# A nanobody against the Marinobacterium ribosomal subunit interface protein

A methionine projects from a helix of the Marinobacterium ribosomal subunit interface protein, offering a nonpolar side chain among charged neighbors. That helix, a nearby β-strand and the loop between them form the site for the 124-residue nanobody examined here. All structures and outcomes are computed, so each verdict reflects a model's assessment of the interface rather than an experiment.

Target sequence: MITAVMFRHGIENPEAMERIRSRLQRLESRSERIRRVDVVLDKVSYAGEPSLNYQCHISFRGTEKRDLDIYADKRQADMAIDDAFDRLNTALKSGLIRRMRKRR

Starting nanobody: QVQLVESGGGLVQTGDSLRLSCAASGRTSSIYYMGWFRQAPGKERELVAAIRWSDGSTYYADFAKGRFTISRDNAKNMLYLRMSSLKPEDTAVYYCAAFSIRRSGGDSKVSFYWGQGTQVTVSS

Folding the sequences together gives this model.
């Protein structure tokens, strides 16, 4: 599994870095057929809102043309990271079930 | 590439102190954080303490506060962890880690580098 972890707008910190690393390690250890996972943590703002949110984007590239993009926006970085990886895990389980049902 | 070599682990008794050392070599100019992580059998690797290389700011896990001290020697590219009041639950392999940053187009790409680890065993 190839990984890349990126931060935008200067929000790098060791807690977020380690949280992403730990999640990637767990993802790899569960024997998924994974070619590449890219994780981007960013600060985002919405029009008319004075507060900033953290956005975690996971770009998953699996075997057999299985590609997913997950975006999670939360007020805290750890919450955005956790939500994004939880959604990815759910999507991979659902995708595996659907793919098995659709294949003869 | 960054290479990391830990030393200073061993078998000690409850209440003892140890100092771990980590020598960094290679492309050390890109280091953004260095830190210590630990992994006990059957558990996830967890942060113990880290230093931001630019300004020396320190970060500690809750279990480490008051017992462990992270420090560095910039001239020698050395990272240290002084552990005191050791408990059996501190038994783990301790890893030195470096988190390097490569900036391109407003993005910061992180690379994670790890030492081989040094065993710390605390007997009751």

Residues are numbered sequentially along each chain, not by an antibody scheme. In the starting model, the binder's CDR1 and CDR3 loops gather around that methionine, target Met17, while CDR3 also runs along the target strand from Val5 to Arg8. Every mutation is in the binder, and each variant is made from and compared with the template, meaning the best design so far.

## 1. Ser108Pro

Ser108, in CDR3, forms a backbone-to-backbone hydrogen bond with target Phe7. Replacing it with proline is predicted to weaken binding. The variant cannot be placed reliably on the target, so its contacts are unknown. Proline lacks an amide hydrogen and restricts the backbone, and either property could disturb pairing with a strand.

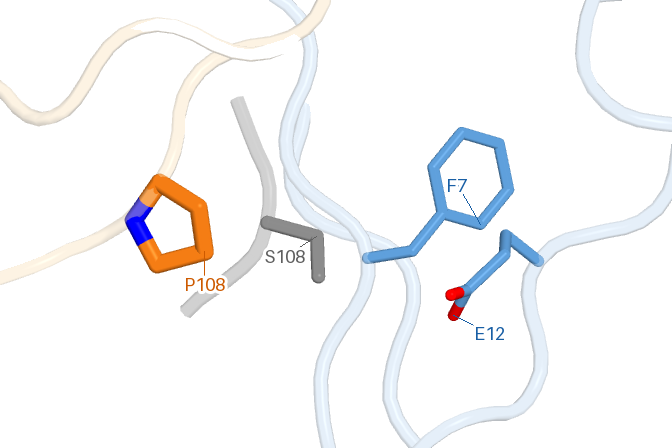
Ser108Pro near target Phe7 and Glu12, with the old side chain in gray, the new one in orange and target residues in blue. Dashes in these pictures mark polar contacts in a single prediction; some don't hold up in repeat predictions, and the text doesn't count them.

## 2. Ser108Tyr

The same serine opposite target Phe7 now becomes tyrosine, which has an ordinary backbone and a large ring. Predicted binding is weaker, and no dependable arrangement of the complex emerges. Since tyrosine can still form backbone hydrogen bonds, limited room for the side chain is a plausible explanation.

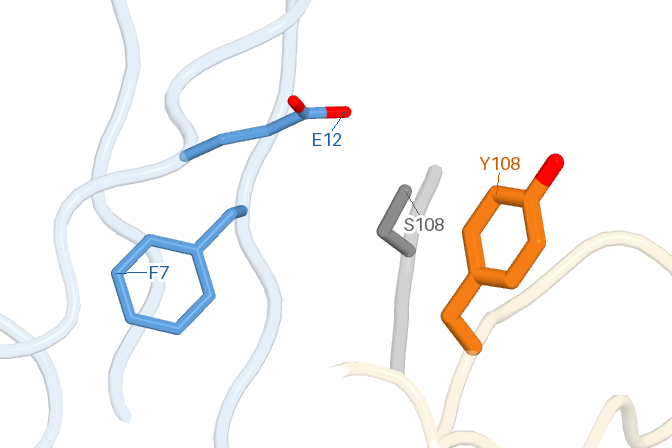
Ser108Tyr beside target Phe7 and Glu12.

## 3. Tyr33Ile/Lys109Ala

Tyr33 in CDR1 rests against target Asn13, Pro14 and Met17, while Lys109 in CDR3 lies on target Met6. Shrinking both is computed to be unfavorable. The model does not settle on a binding mode. Either mutation could remove useful packing, but their effects cannot be separated here.

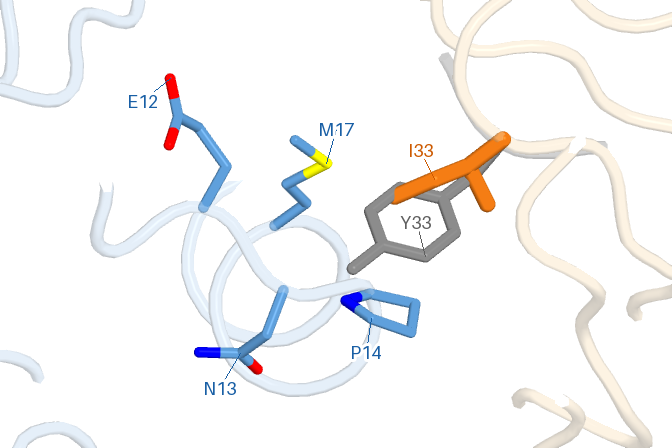
Tyr33Ile, overlaid on the earlier design's pose, with target Glu12, Asn13, Pro14 and Met17.

## 4. Ser54Asn/Lys109Ile

Ser54 in CDR2 has no consistent contact with the target, whereas Lys109 touches target Met6. With both mutations, predicted binding is stronger, and this variant becomes the template.

Asn54 likewise finds no regular partner, and Ile109 keeps the contact with target Met6. Isoleucine is nonpolar and favors an extended backbone, which should suit a position facing a methionine on a strand. That makes it the likelier contributor, although neither mutation is tested alone.

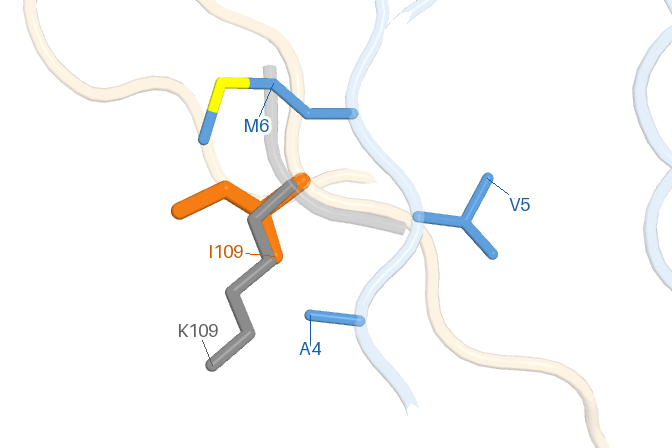
Lys109Ile alongside target Ala4, Val5 and Met6.

## 5. Phe99Tyr

In the new template, Phe99 of CDR3 sits against target Pro14 and Met17. Adding a hydroxyl to its ring makes the nanobody less likely to bind, by the model. Tyr99 retains that packing and even donates a hydrogen bond to target Glu18, so the contacts alone do not explain the result. Perhaps the bond fails to repay the cost of taking the hydroxyl out of water.

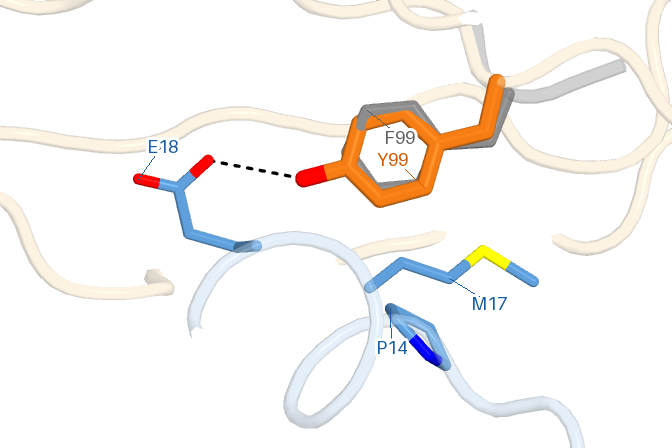
Phe99Tyr with target Pro14, Met17 and Glu18.

## 6. Tyr33Trp

The template's Tyr33 hydrogen-bonds to the backbone of target Glu12 and covers target Asn13, Pro14 and Met17. Tryptophan here is predicted to weaken binding. Of those contacts, only the one with Pro14 survives, suggesting that the larger ring cannot settle into the space that tyrosine occupies.

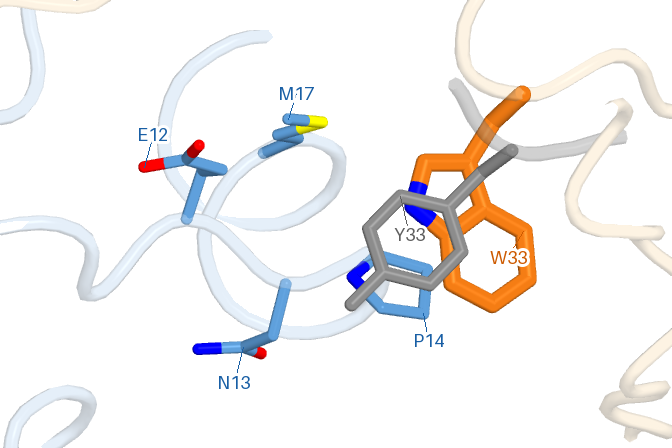
Tyr33Trp near target Glu12, Asn13, Pro14 and Met17.

## 7. Arg103Asn

Arg103 in CDR3 makes a salt bridge with Glu12 in the target's loop. With asparagine in its place, predicted binding is much weaker, and the nanobody's position becomes uncertain. Asparagine is short and neutral, so it probably supplies neither the reach nor the charge needed to engage this glutamate.

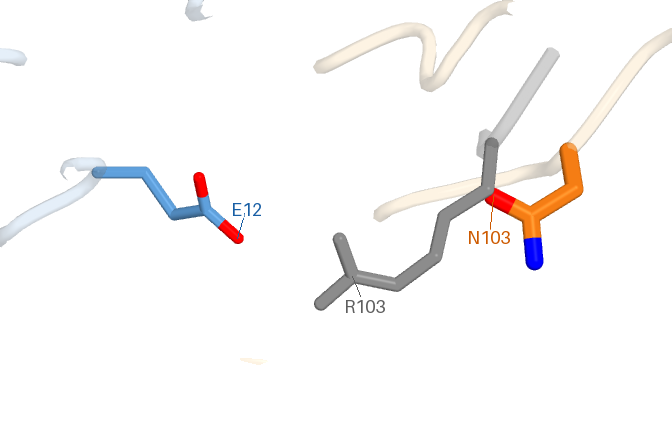
Arg103Asn, superimposed on the earlier design's pose, with target Glu12.

## 8. Ser108Arg

Besides its backbone bond to target Phe7, the template's Ser108 hydrogen-bonds to target Glu12. The change to arginine is computed to be unfavorable.

Arg108 keeps the backbone bond and forms a salt bridge with target Glu12, and binder Leu47 gains contact with target Pro14. However, binder Arg103 loses its own bridge to that glutamate, while binder Ile101 and Asp107 stop packing against target Met17 and Arg8, respectively. The new arginine appears to compete for a partner that is already engaged, unsettling its neighbors as it does so.

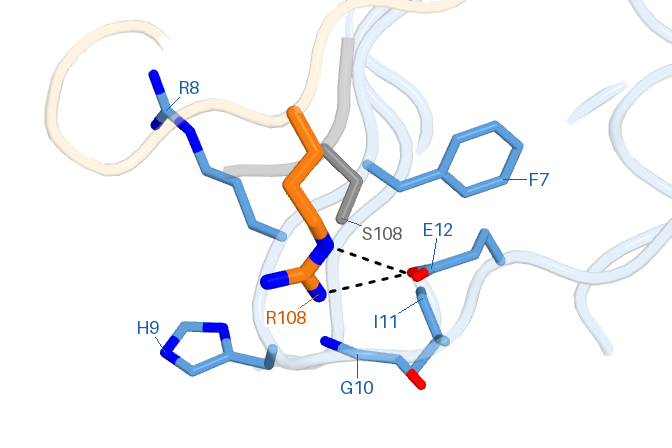
Ser108Arg along the target segment from Phe7 through Glu12.

## 9. Phe112Leu

Phe112 in CDR3 spans the target's strand and helix, touching Val5 on the former and Met17 and Arg21 on the latter. Leucine makes the design far less likely to bind, by the model. There is no trustworthy complex to inspect. Leucine is also hydrophobic, so the size and flat face of the ring are probably what this position needs.

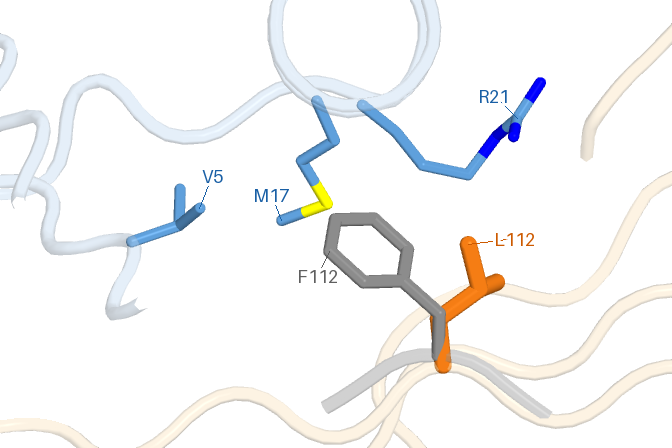
Phe112Leu, overlaid on the earlier design's pose, with target Val5, Met17 and Arg21.

## 10. Tyr32Arg

Tyr32 in CDR1 lies against target Glu12 and hydrogen-bonds to it. Predicted binding is weaker with arginine. Arg32 does form a salt bridge with that glutamate, but binder Ile101 loses contact with target Met17. As in variant 8, an added charge pair seems to be poor compensation for lost nonpolar packing.

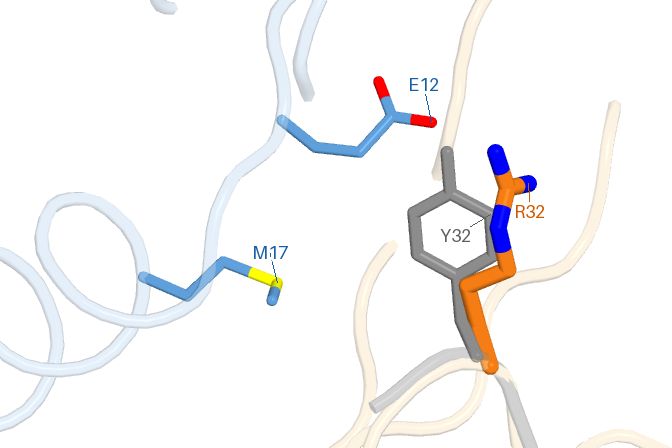
Tyr32Arg beside target Glu12 and Met17.

## 11. Ile101Trp

Ile101 in CDR3 nestles against target Glu12 and Met17. Substituting tryptophan is computed to be strongly unfavorable, and the model offers no reliable placement. A rigid double ring may be too large for this spot and push nearby binder residues away from the target.

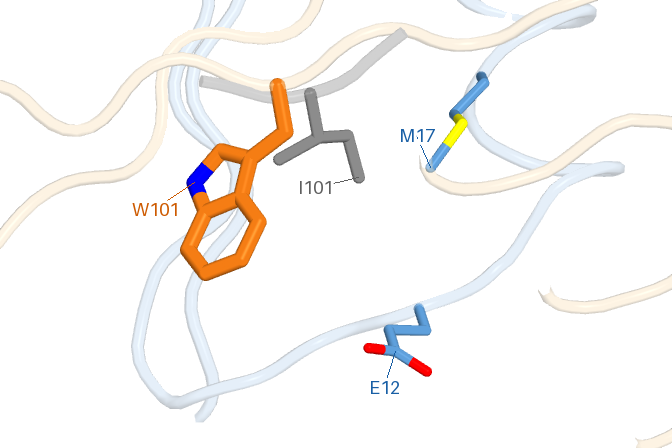
Ile101Trp with target Glu12 and Met17.

## 12. Phe99Arg/Ile109Phe

Within CDR3, Phe99 contacts target Pro14 and Met17, and Ile109 contacts target Met6. Together, these mutations are predicted to weaken binding.

The nanobody shifts on the target. Arg99 forms a salt bridge with target Glu18 but also lies against the like-charged target Arg21, and Phe109 meets target Ala4 instead of Met6. Binder Phe37 gains contact with target Gln25, and binder Gly106 and Asp107 hydrogen-bond to the target backbone at Gly10 and His9. Meanwhile, binder Ile101 leaves target Glu12 and Met17, and binder Val110 no longer packs against target Val5. Lost packing and charge repulsion may outweigh the gains, but neither mutation can be singled out.

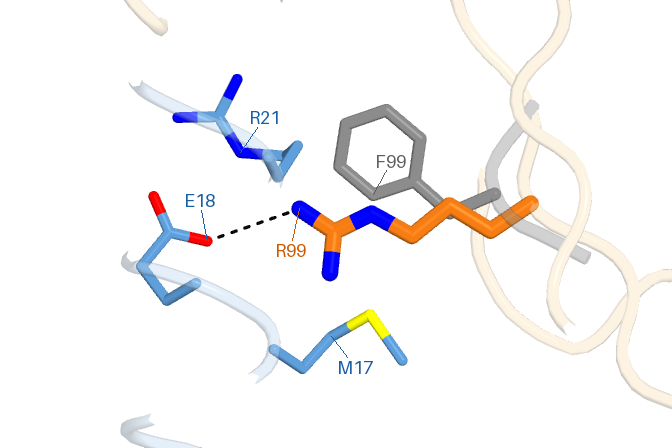
Phe99Arg, with the old binder laid onto the new pose, near target Met17, Glu18 and Arg21.

## 13. Tyr33Arg

Arginine now replaces Tyr33, which touches target Asn13, Pro14 and Met17 and bonds to the backbone of target Glu12. Predicted binding is far weaker. The complex is too uncertain to read contacts from, but a charged group is probably a poor match for the nonpolar surfaces of proline and methionine.

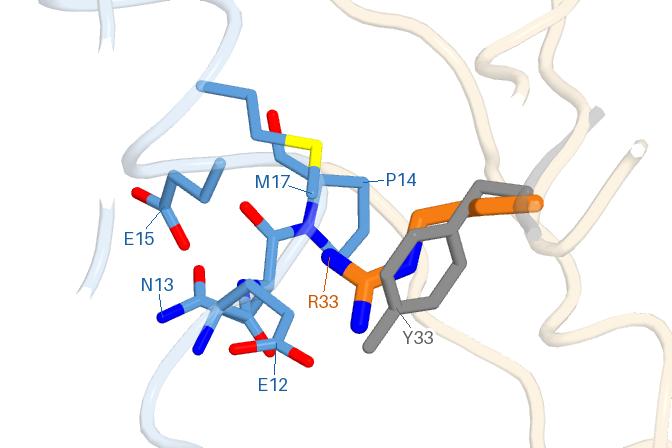
Tyr33Arg, superimposed on the earlier design's pose, with target Glu12, Asn13, Pro14, Glu15 and Met17.

## 14. Val110Met

Val110 in CDR3 pairs its backbone with that of target Val5, while its side chain fits among target Val5, Phe7 and Met17. Methionine is predicted to weaken binding greatly, and no well-defined complex results. Short, branched valine favors strand geometry, whereas the longer methionine may both overfill the space and loosen the backbone pairing.

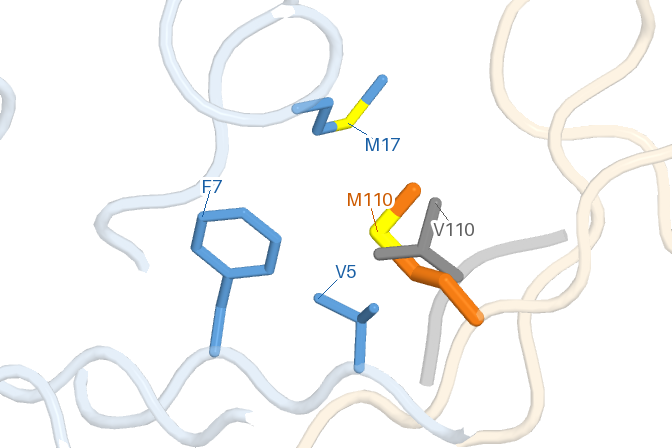
Val110Met among target Val5, Phe7 and Met17.

## 15. Ile109Asp

Ile109, which lies on target Met6, is changed on its own to aspartate. By the model, this variant is much less likely to bind. Its contacts cannot be assigned with confidence. A carboxylate offers little to a methionine and aspartate is a poor strand former, so the result supports a preference for nonpolar packing here.

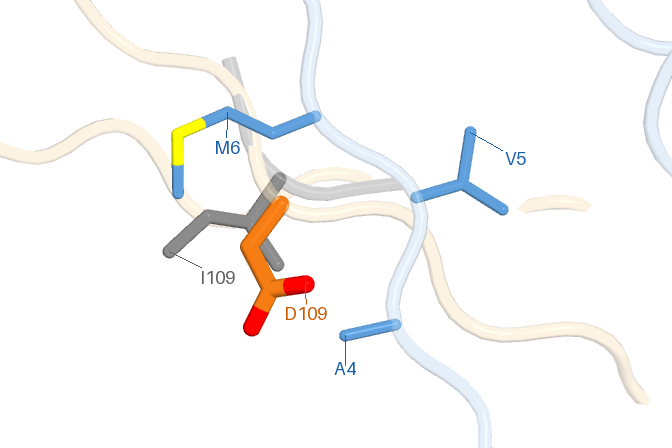
Ile109Asp alongside target Ala4, Val5 and Met6.

## 16. Asp107Tyr

Asp107 in CDR3 touches target Met6 and Arg8 and forms a salt bridge with the latter. With tyrosine, predicted binding is much stronger. The mutation joins Ser54Asn/Lys109Ile in the template.

Tyr107 gives up the salt bridge but still contacts both target residues and extends to target Val40. Binder Ser108 also gains packing against target Phe7. The ring probably covers more of the target's strand surface, including the long arginine side chain, and that burial may be worth more than a charge pair competing with water.

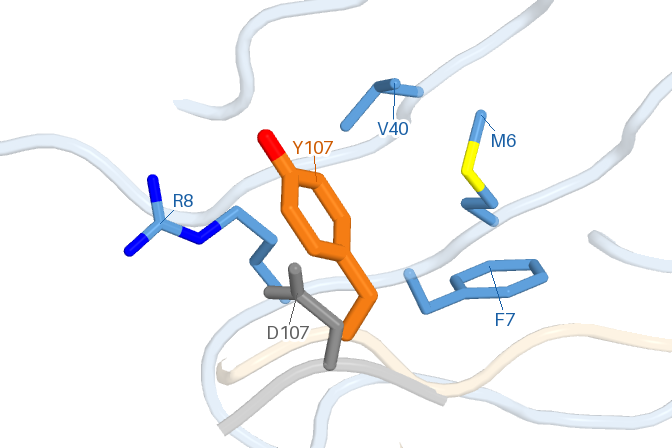
Asp107Tyr with target Met6, Phe7, Arg8 and Val40.

## 17. Tyr33Arg

This mutation returns on the template containing Tyr107, where Tyr33 still lies against target Asn13, Pro14 and Met17. It is again computed to be strongly unfavorable, with no credible placement of the nanobody. Better packing along the strand apparently cannot offset a charge at the start of the target helix.

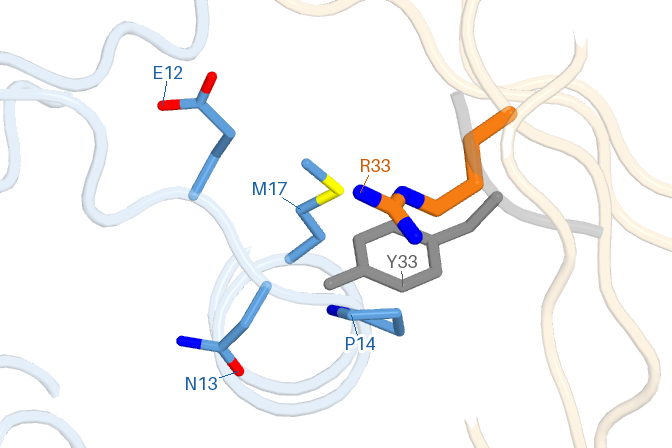
Tyr33Arg near target Glu12, Asn13, Pro14 and Met17.

## 18. Tyr33Leu

The same tyrosine, against target Asn13, Pro14 and Met17, becomes leucine. This mutation is predicted to strengthen binding and is carried into the template.

Leu33 touches only target Pro14, but neighboring binder Tyr32 now reaches target Pro14 and Met17 and hydrogen-bonds to the backbone of target Glu12. Binder Arg45 is also no longer close to the like-charged target Arg21. Packing is lost between binder Ala50 and target Pro14, and between binder Ser108 and target Phe7.

A compact nonpolar residue may cover the proline while leaving room for Tyr32 to move in. Trp33 also touches only that proline, yet brings no such gain next door. The earlier isoleucine came with Lys109Ala on a different template, so it is not a clean comparison.

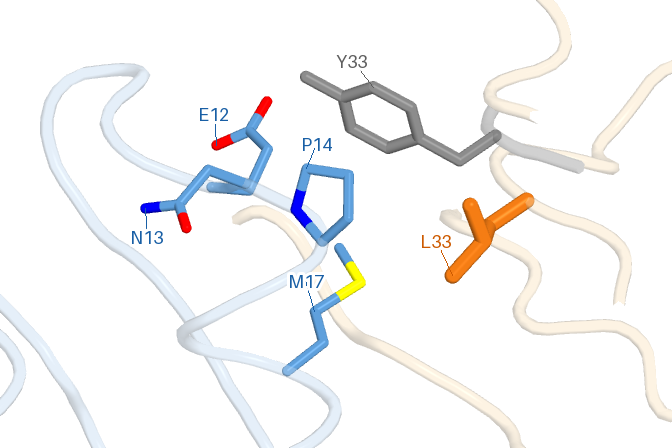
Tyr33Leu near target Glu12, Asn13, Pro14 and Met17.

## The resulting design

The best design overall is variant 18, which carries Tyr33Leu/Ser54Asn/Asp107Tyr/Lys109Ile. Its predicted binding is much stronger than that of the starting nanobody, and its interface is modelled with confidence.

Final sequence: QVQLVESGGGLVQTGDSLRLSCAASGRTSSIYLMGWFRQAPGKERELVAAIRWNDGSTYYADFAKGRFTISRDNAKNMLYLRMSSLKPEDTAVYYCAAFSIRRSGGYSIVSFYWGQGTQVTVSS

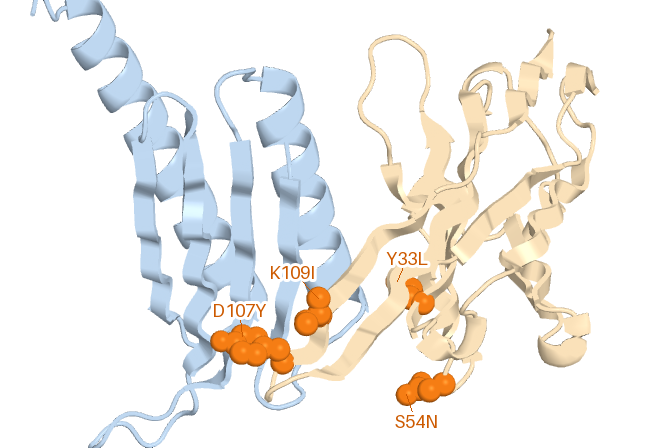
The whole final complex, with the target in pale blue, the binder in pale orange and side chains that differ from the start as orange spheres.

## What this target wants from a binder

Along the target strand, the predictions favor backbone pairing supported by nonpolar side chains. Binder Ser108 and Val110 hydrogen-bond to target Phe7 and Val5, and both positions do best with these compact residues. Tyrosine at binder position 107 covers target Met6, Arg8 and Val40 and brings the largest predicted gain, while isoleucine at 109 suits target Met6.

Around target Pro14 and Met17, the predictions favor hydrophobic residues of the right size: binder Leu33 and Ile101, with aromatic rings at Tyr32, Phe99 and Phe112. Target Glu12 is best served by a salt bridge from binder Arg103, with neutral hydrogen-bond partners nearby. Farther along the helix, framework residues Phe37 and Trp114 meet target Arg21, and binder Glu44 pairs with target Arg26, although no variant tests these positions.

The predictions argue against proline or bulk at binder position 108, tryptophan at 33 or 101, a longer side chain at 110, a hydroxyl on the ring at 99, and loss of the ring at 112 or the arginine at 103. They also disfavor arginine at 33, aspartate at 109 and extra arginines around target Glu12. On this surface, a new polar contact is not enough to improve predicted binding, and preserving the surrounding nonpolar packing appears to matter more.